Q: How can a minibinder cover a site that mixes greasy side chains, charges and strand backbone, each needing a different partner? The target is the copper homeostasis protein CutC from Spiroplasma.

Target sequence: MFIEIIATNYHDCQIIAQAGNISRIELCADLNRGGLTPPYDVIKESAAGIKIPIRVIVRHRDTDFYCPDDEYQQIKKDIAYIKTTKAEGIVVGILTPDYQIDLVRMQELVTLAYPLAVTFHRAFDLIPDKIAAVQQLAQLEVKTILT

Starting binder: MSDVELVVDLPPEGSDDRLVAARLAVALPDNVEEFLRLKRRARRYYIRVRERWAKSSDGSDSDERLEQAIEIAREVAEEFDDREREADRRARRR

Predicted complex (target, then binder):
């Protein structure tokens, strides 16, 4: 069975990696707020120092998944930074105000992130038609869905 | 083959708990019934992990709690694998 474990700092990443038989780490900050983008130095240190794959959450607000333009630009900057590290991928998700996948922005982010793997995060659970959403994410070449 | 992994999120709000998500690989996009089946299976896994976590000692320090979460996740994953092997053996006898 594939096991992914959430970590919020380099020390915890080391414990997880040393335990053995763990397949991947999801790295975030502020787990009590659902997980936010970690500080860049934590991303760089963890990606460089940990031998198992790491996917990094890219999320700036704990309120909703609709993304104003300034936050969207910050998301793109975070992805560009993560690509400079040894991280395997990112965890992201953008919805429209009516709880649909923002396909235009998601396509841009997946393209920008290449070759990083993309996970669509828990925003998926808010989408009314989960079956249609799965098909859309597959067409975008999203690798993983959190649900 | 395109794989989509289903991850059941870890335990609720406001916790310093470092919980473990086990993920199942799912073939998309033409396997919607299998997607729904794997989501239900991942939910059963998550519920069992949560049950064992709730019975674990909460007096341990932060590192020990993380190690407990890892141990619980691996034990439950092994239990799932054992159940599948047992079901396969029983099916062959029929």
């Amino acid at each position: 069975m594939f096991i992914e474990i959430i970590a919020t700092n380099y020390h915890d990443c080391q414990i997880i990696a040393q335990a053995g038989n763990i397949s991947r780490i999801e790295l975030c900050a502020d787990l009590n707020r659902g997980g936010l983008t970690p500080p860049y130095d934590v991303i760089k240190e963890s990606a460089a120092g940990i031998k198992i794959p790491i996917r990094v959450i890219v999320r700036h607000r704990d309120t909703d998944f609709y993304c104003p333009d300034d936050e969207y630009q910050q998301i793109k900057k975070d992805i560009a930074y993560i690509k400079t590290t040894k991280a395997e991928g990112i965890v992201v998700g953008i919805l429209t105000p009516d709880y649909q996948i923002d396909l235009v922005r998601m396509q841009e982010l997946v393209t920008l992130a290449y070759p990083l793997a993309v996970t669509f995060h828990r925003a998926f659970d808010l989408i009314p038609d989960k079956i249609a959403a799965v098909q859309q994410l597959a067409q975008l070449e999203v690798k993983t869905i959190l649900t | 083959m395109s794989d989509v992994e289903l991850v059941v999120d870890l335990p609720p709000e406001g916790s310093d708990d470092r919980l473990v998500a086990a993920r199942l690989a799912v073939a998309l996009p033409d396997n919607v019934e299998e997607f729904l089946r794997l989501k239900r299976r991942a939910r059963r896994y998550y519920i069992r992990v949560r049950e064992r976590w709730a019975k674990s000692s909460d007096g341990s320090d932060s590192d020990e709690r993380l190690e407990q979460a890892i141990e619980i996740a691996r034990e439950v994953a092994e239990e799932f694998d054992d159940r599948e092997r047992e079901a396969d053996r029983r099916a062959r006898r029929r």

A: It needs nonpolar contact without stranding polar groups. The structures and binding changes here come from computation, with no measurement to confirm them. Each design is compared with the template, the best binder so far.

Q: In the binder, loop residue Arg18 pairs with target Asp12, and strand residue Leu24 touches target Met1. What does R18A/L24F do?

A: Predicted binding is essentially unchanged, so the template stays. The binder shifts and neither new residue holds a contact, suggesting both old ones are dispensable here.

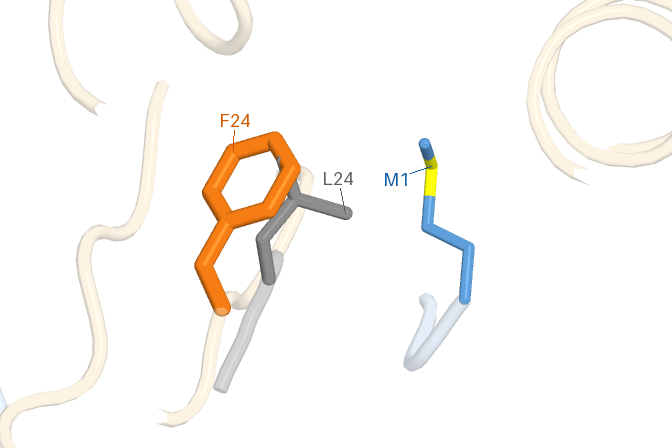
L24F near target Met1, with the old side chain gray, the new orange and target residues blue. In every panel, a dashed line is a polar contact in that particular model; the text counts only contacts that most of the models share.

Q: And L6W/P29S? Strand residue Leu6 rests on target Thr147, while Pro29 has no lasting partner.

A: This is predicted to weaken binding and is dropped. Trp6 adds target Phe124, Val134 and Ile145, but the binder moves and its Arg23 loses target Glu4. The bulky ring may displace it, though Ser29 could contribute.

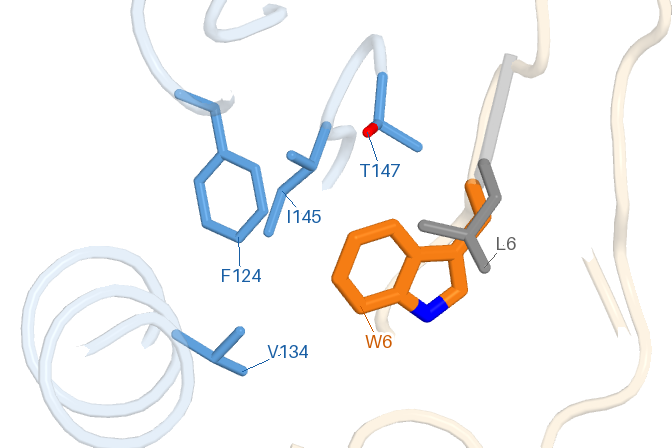
L6W with target Phe124, Val134, Ile145 and Thr147.

Q: R18F/R23N removes the binder's salt bridges to target Asp12, Glu4 and Glu26. What follows?

A: Computed binding holds level, and the template remains. Phe18 only grazes the target, while Asn23 hydrogen-bonds to target Glu4, perhaps compensating in part.

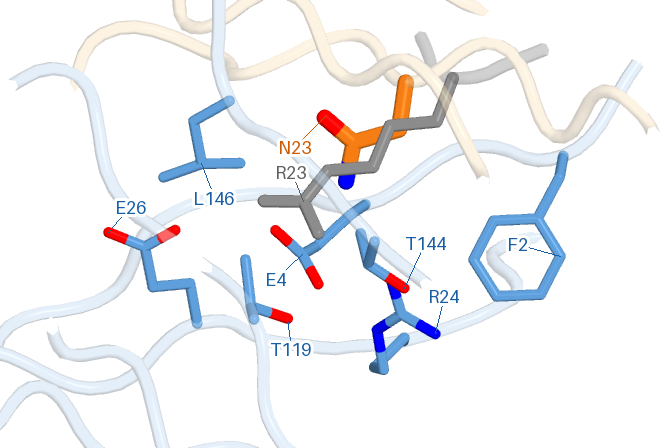
R23N with target residues including Glu4, Glu26 and Leu146.

Q: What about L10V/G14S in the loop, where Leu10 touches target Ile6 and Gly14 skims target Asn32?

A: No real change in binding is predicted, and neither is kept. Both positions lose contact, so they probably contribute little.

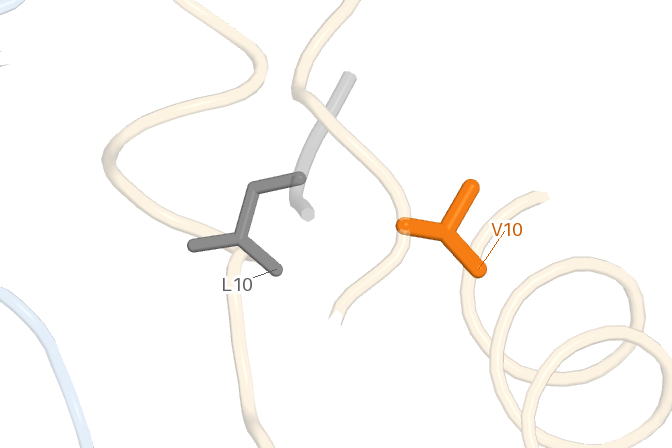
L10V, with the old binder overlaid on the new pose.

Q: Strand residue Asp9 forms a salt bridge with target Arg122, and helix residue Glu67 grazes target Ile15. How does D9G/E67R fare?

A: The pair is predicted to strengthen binding and becomes the template. Gly9 lies lightly against target Glu4 and Ile6, and Arg67 still only grazes Ile15. Removing acid near target Glu4 may help the binder resettle, but neither substitution is isolated.

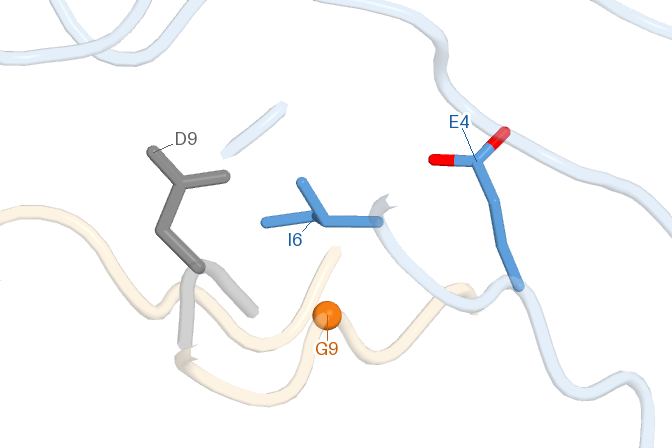
D9G with target Glu4 and Ile6, the old binder overlaid on the new pose.

Q: What of D63Y/A77H in the second helix? Asp63 hydrogen-bonds to target His11 and touches Ile15; Ala77 began against target Met1 and Ile3.

A: It is predicted to weaken binding greatly and is discarded. No reliable arrangement emerges, so crowding by the larger rings is only a guess.

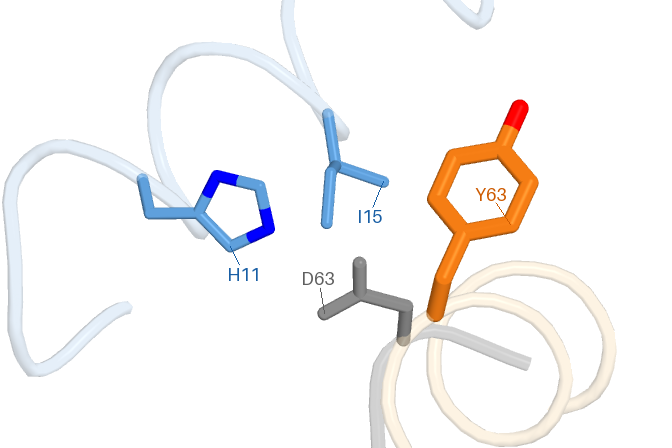
D63Y with target His11 and Ile15.

Q: Strand residue Val7 touches target Phe2 and Glu4. Helix residue Arg74 touches target Ile22 and hydrogen-bonds to the backbone of Ala19 and Gly20. What does V7L/R74L bring?

A: A new template, as it is predicted to strengthen binding. In a shifted pose, Leu7 adds target Thr144 and Leu146, plus backbone hydrogen bonds to Ile145 and Thr147. Leu74 meets target Ile3, Asn21 and Ile22. Better strand pairing and nonpolar packing may both contribute.

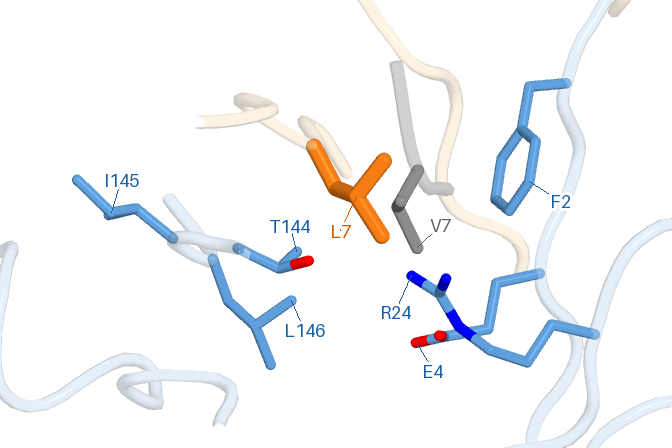
V7L with target residues including Phe2, Glu4, Thr144 and Leu146.

Q: And L19A/L74F, given that Leu19 skims target Leu31 and Leu74 sits on that isoleucine patch?

A: Binding is predicted to weaken, so both leucines stay. Ala19 brushes target Ile6, Phe74 loses target Ile22, and binder Ala21 loses its backbone bond to Ile6. The ring may disturb the neighbouring strand.

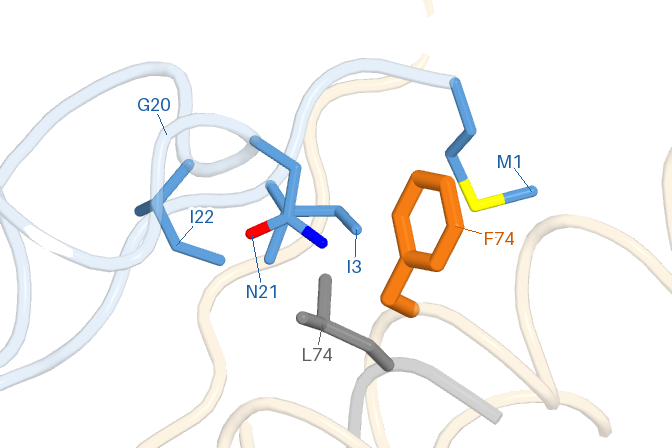
L74F with target residues including Ile3, Asn21 and Ile22.

Q: Loop residue Asp3 grazes target Lys143, and helix residue Tyr46 has no regular partner. Does D3L/Y46R matter?

A: Predicted binding hardly moves, leaving the template in place. Leu3 brushes target Lys143 and Thr144 and Arg46 finds no partner, so both seem peripheral.

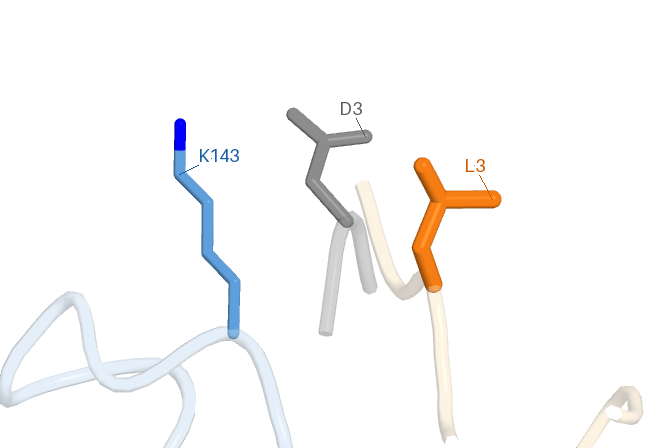
D3L with target Lys143, the old binder overlaid on the new pose.

Q: What about D30N/D81N, whose aspartates lightly touch target Ile131 and Met1, respectively?

A: The effect on binding is predicted to be neutral, and neither is adopted. The asparagines touch just as lightly, suggesting these charges matter little.

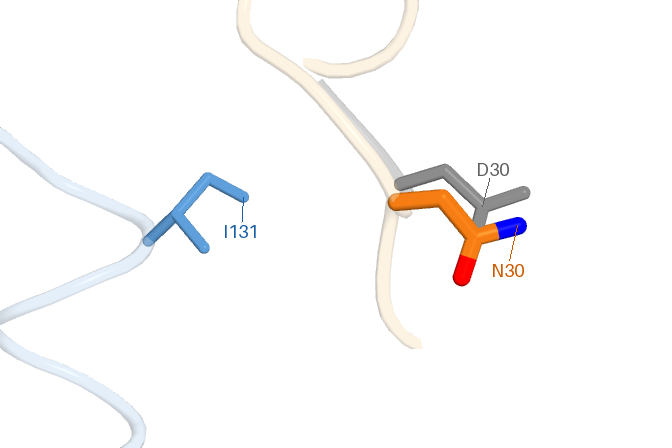
D30N beside target Ile131.

Q: How does D30L/L74F do, with Asp30 near target Ile131 and Leu74 on target Ile3, Asn21 and Ile22?

A: It is predicted to weaken binding and is set aside. Leu30 merely grazes Ile131 and Phe74 keeps all those partners, but binder Ala21 and Ala22 again lose target Ile6 and Ile3. The repetition implicates phenylalanine without isolating it.

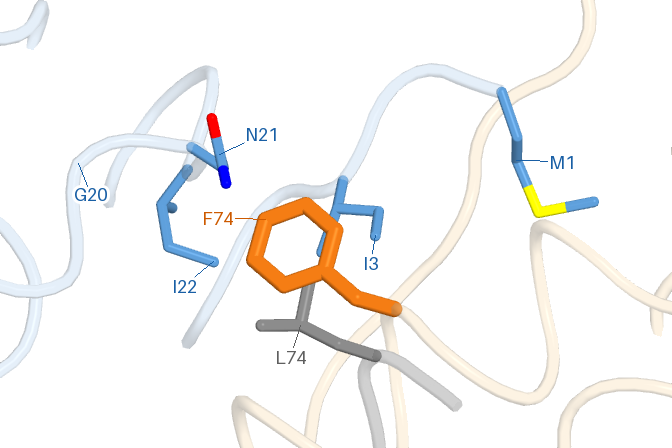
L74F amid target residues including Ile3, Asn21 and Ile22.

Q: In the loops, Val4 contacts target Ala138 and Ile145, and Pro12 contacts target Leu31. What comes of V4M/P12A?

A: These are predicted to strengthen binding and join the template. Met4 additionally reaches target Val134, Leu137 and Lys143, while Ala12 loses contact. A long, flexible side chain plausibly fills this greasy patch better, although the substitutions come together.

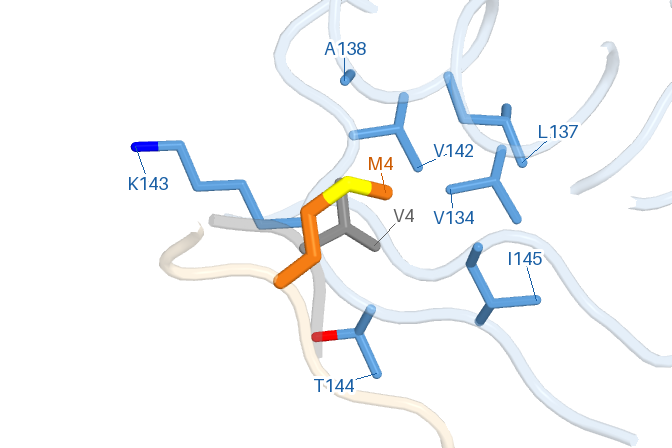
V4M with target residues including Val134, Leu137, Ala138 and Ile145.

Q: And N31D/Y46R? Loop residue Asn31 skims target Ile131, and Tyr46 still lacks a partner.

A: Binding is predicted to strengthen, so both carry forward. The contacts stay the same and offer no explanation.

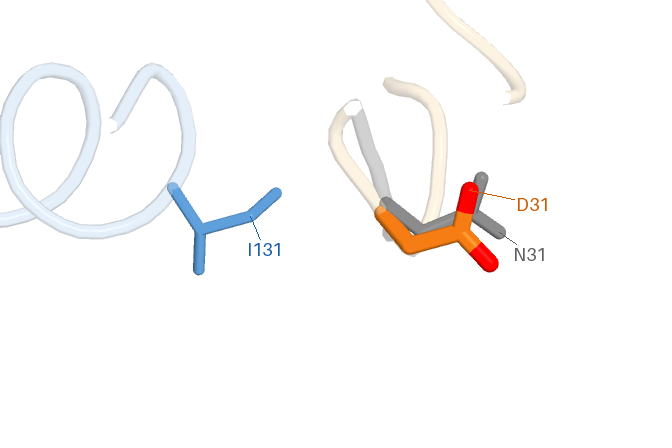
N31D beside target Ile131.

Q: Arg23 pairs with target Glu4 and Glu26, and Phe35, in the first helix, lies on target Phe124 and Lys130. What happens with R23K/F35T?

A: This is predicted to weaken binding sharply, and the template stands. Lys23 keeps only the Glu26 salt bridge, Thr35 loses contact, and binder Gly9 loses a backbone bond to target Thr147. Since Asn23 was tolerated in an earlier design, the missing aromatic ring is the likelier cause.

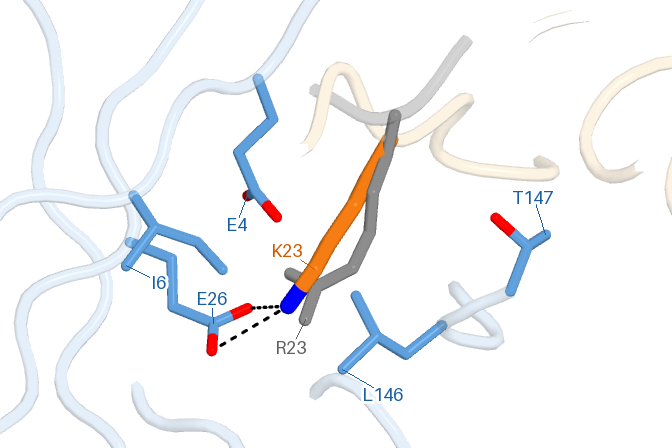
R23K with target residues including Glu4, Ile6 and Glu26.

Q: What about L19R/I70L? Leu19 grazes target Leu31, and helix residue Ile70 rests on target Ile15 and Ile16.

A: The pair is predicted to weaken binding substantially and is dropped. Arg19 still grazes Leu31 and Leu70 adds target Ile5 and Ala19, yet binder Lys39 loses its salt bridge to target Asp125. The local contacts do not explain so large a fall.

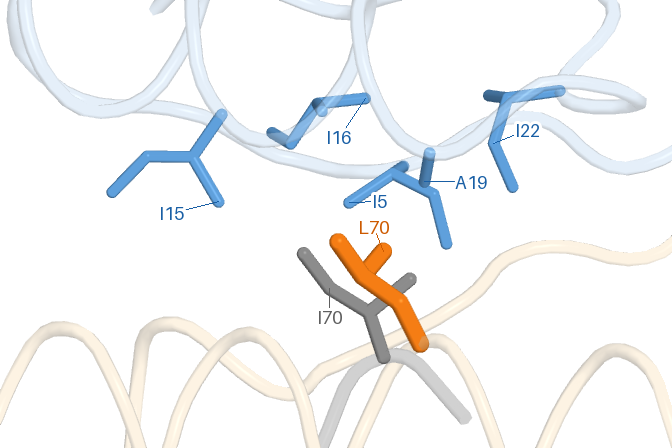
I70L with target Ile5, Ile15, Ile16, Ala19 and Ile22.

Q: On the strands, Val8 touches target Thr147, and Ala21 packs against and backbone-bonds to target Ile6. How does V8M/A21D fare?

A: It is predicted to weaken binding and is not kept. Met8 retains Thr147, and Asp21 keeps Ile6 while gaining a salt bridge to target Arg122. Taking a charge out of water beside Ile6 may cost more than that bridge returns, though Met8 could share the blame.

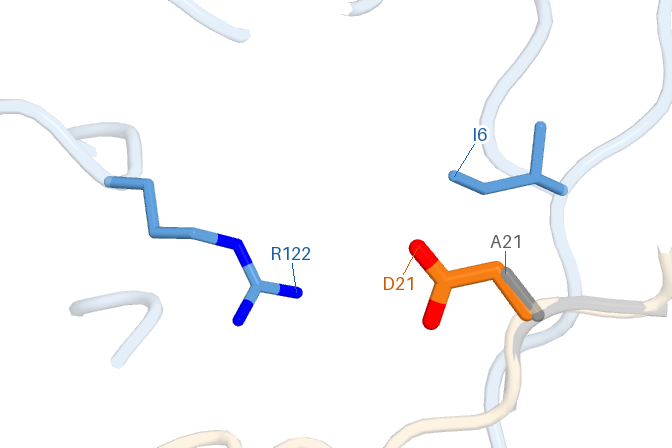
A21D with target Ile6 and Arg122.

Q: Which design is best overall?

A: The one carrying V4M/V7L/D9G/P12A/N31D/Y46R/E67R/R74L, with a confidently modelled interface and predicted binding far stronger than at the start.

Final binder: MSDMELLVGLPAEGSDDRLVAARLAVALPDDVEEFLRLKRRARRYRIRVRERWAKSSDGSDSDERLRQAIEIALEVAEEFDDREREADRRARRR

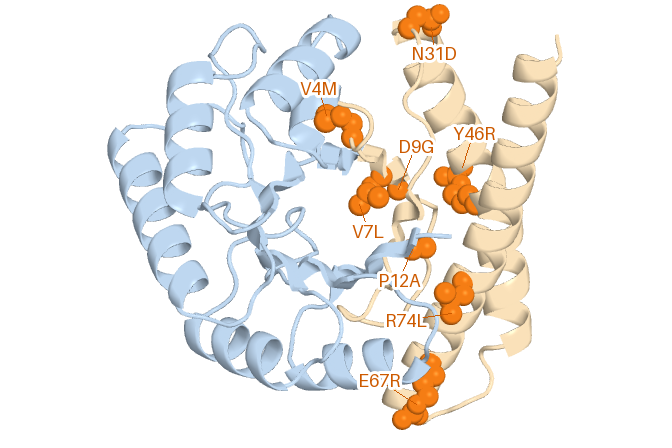
The final complex, with the target pale blue, the binder pale orange and changed side chains as orange spheres.

Q: What does this target want from a binder?

A: The predictions favor backbone pairing on two fronts: binder Glu5, Leu7 and Gly9 along target Lys143 to Thr147, and binder Ala21, Arg23 and Ala25 along target Ile6, Glu4 and Phe2. Around these, they favor nonpolar side chains of matching shape: binder Met4 by target Leu137 and Ile145, Leu7 by Leu146, Phe35 by Phe124, Ile70 by Ile15 and Ile16, and Leu74 by Ile3. Binder Asp63 supplies a polar partner for target His11.

With the caveat that every substitution came paired, they disfavor rings at binder positions 6, 63, 74 and 77, an acid at 21, and losing the ring at 35. Extra contacts or salt bridges alone do not ensure stronger predicted binding.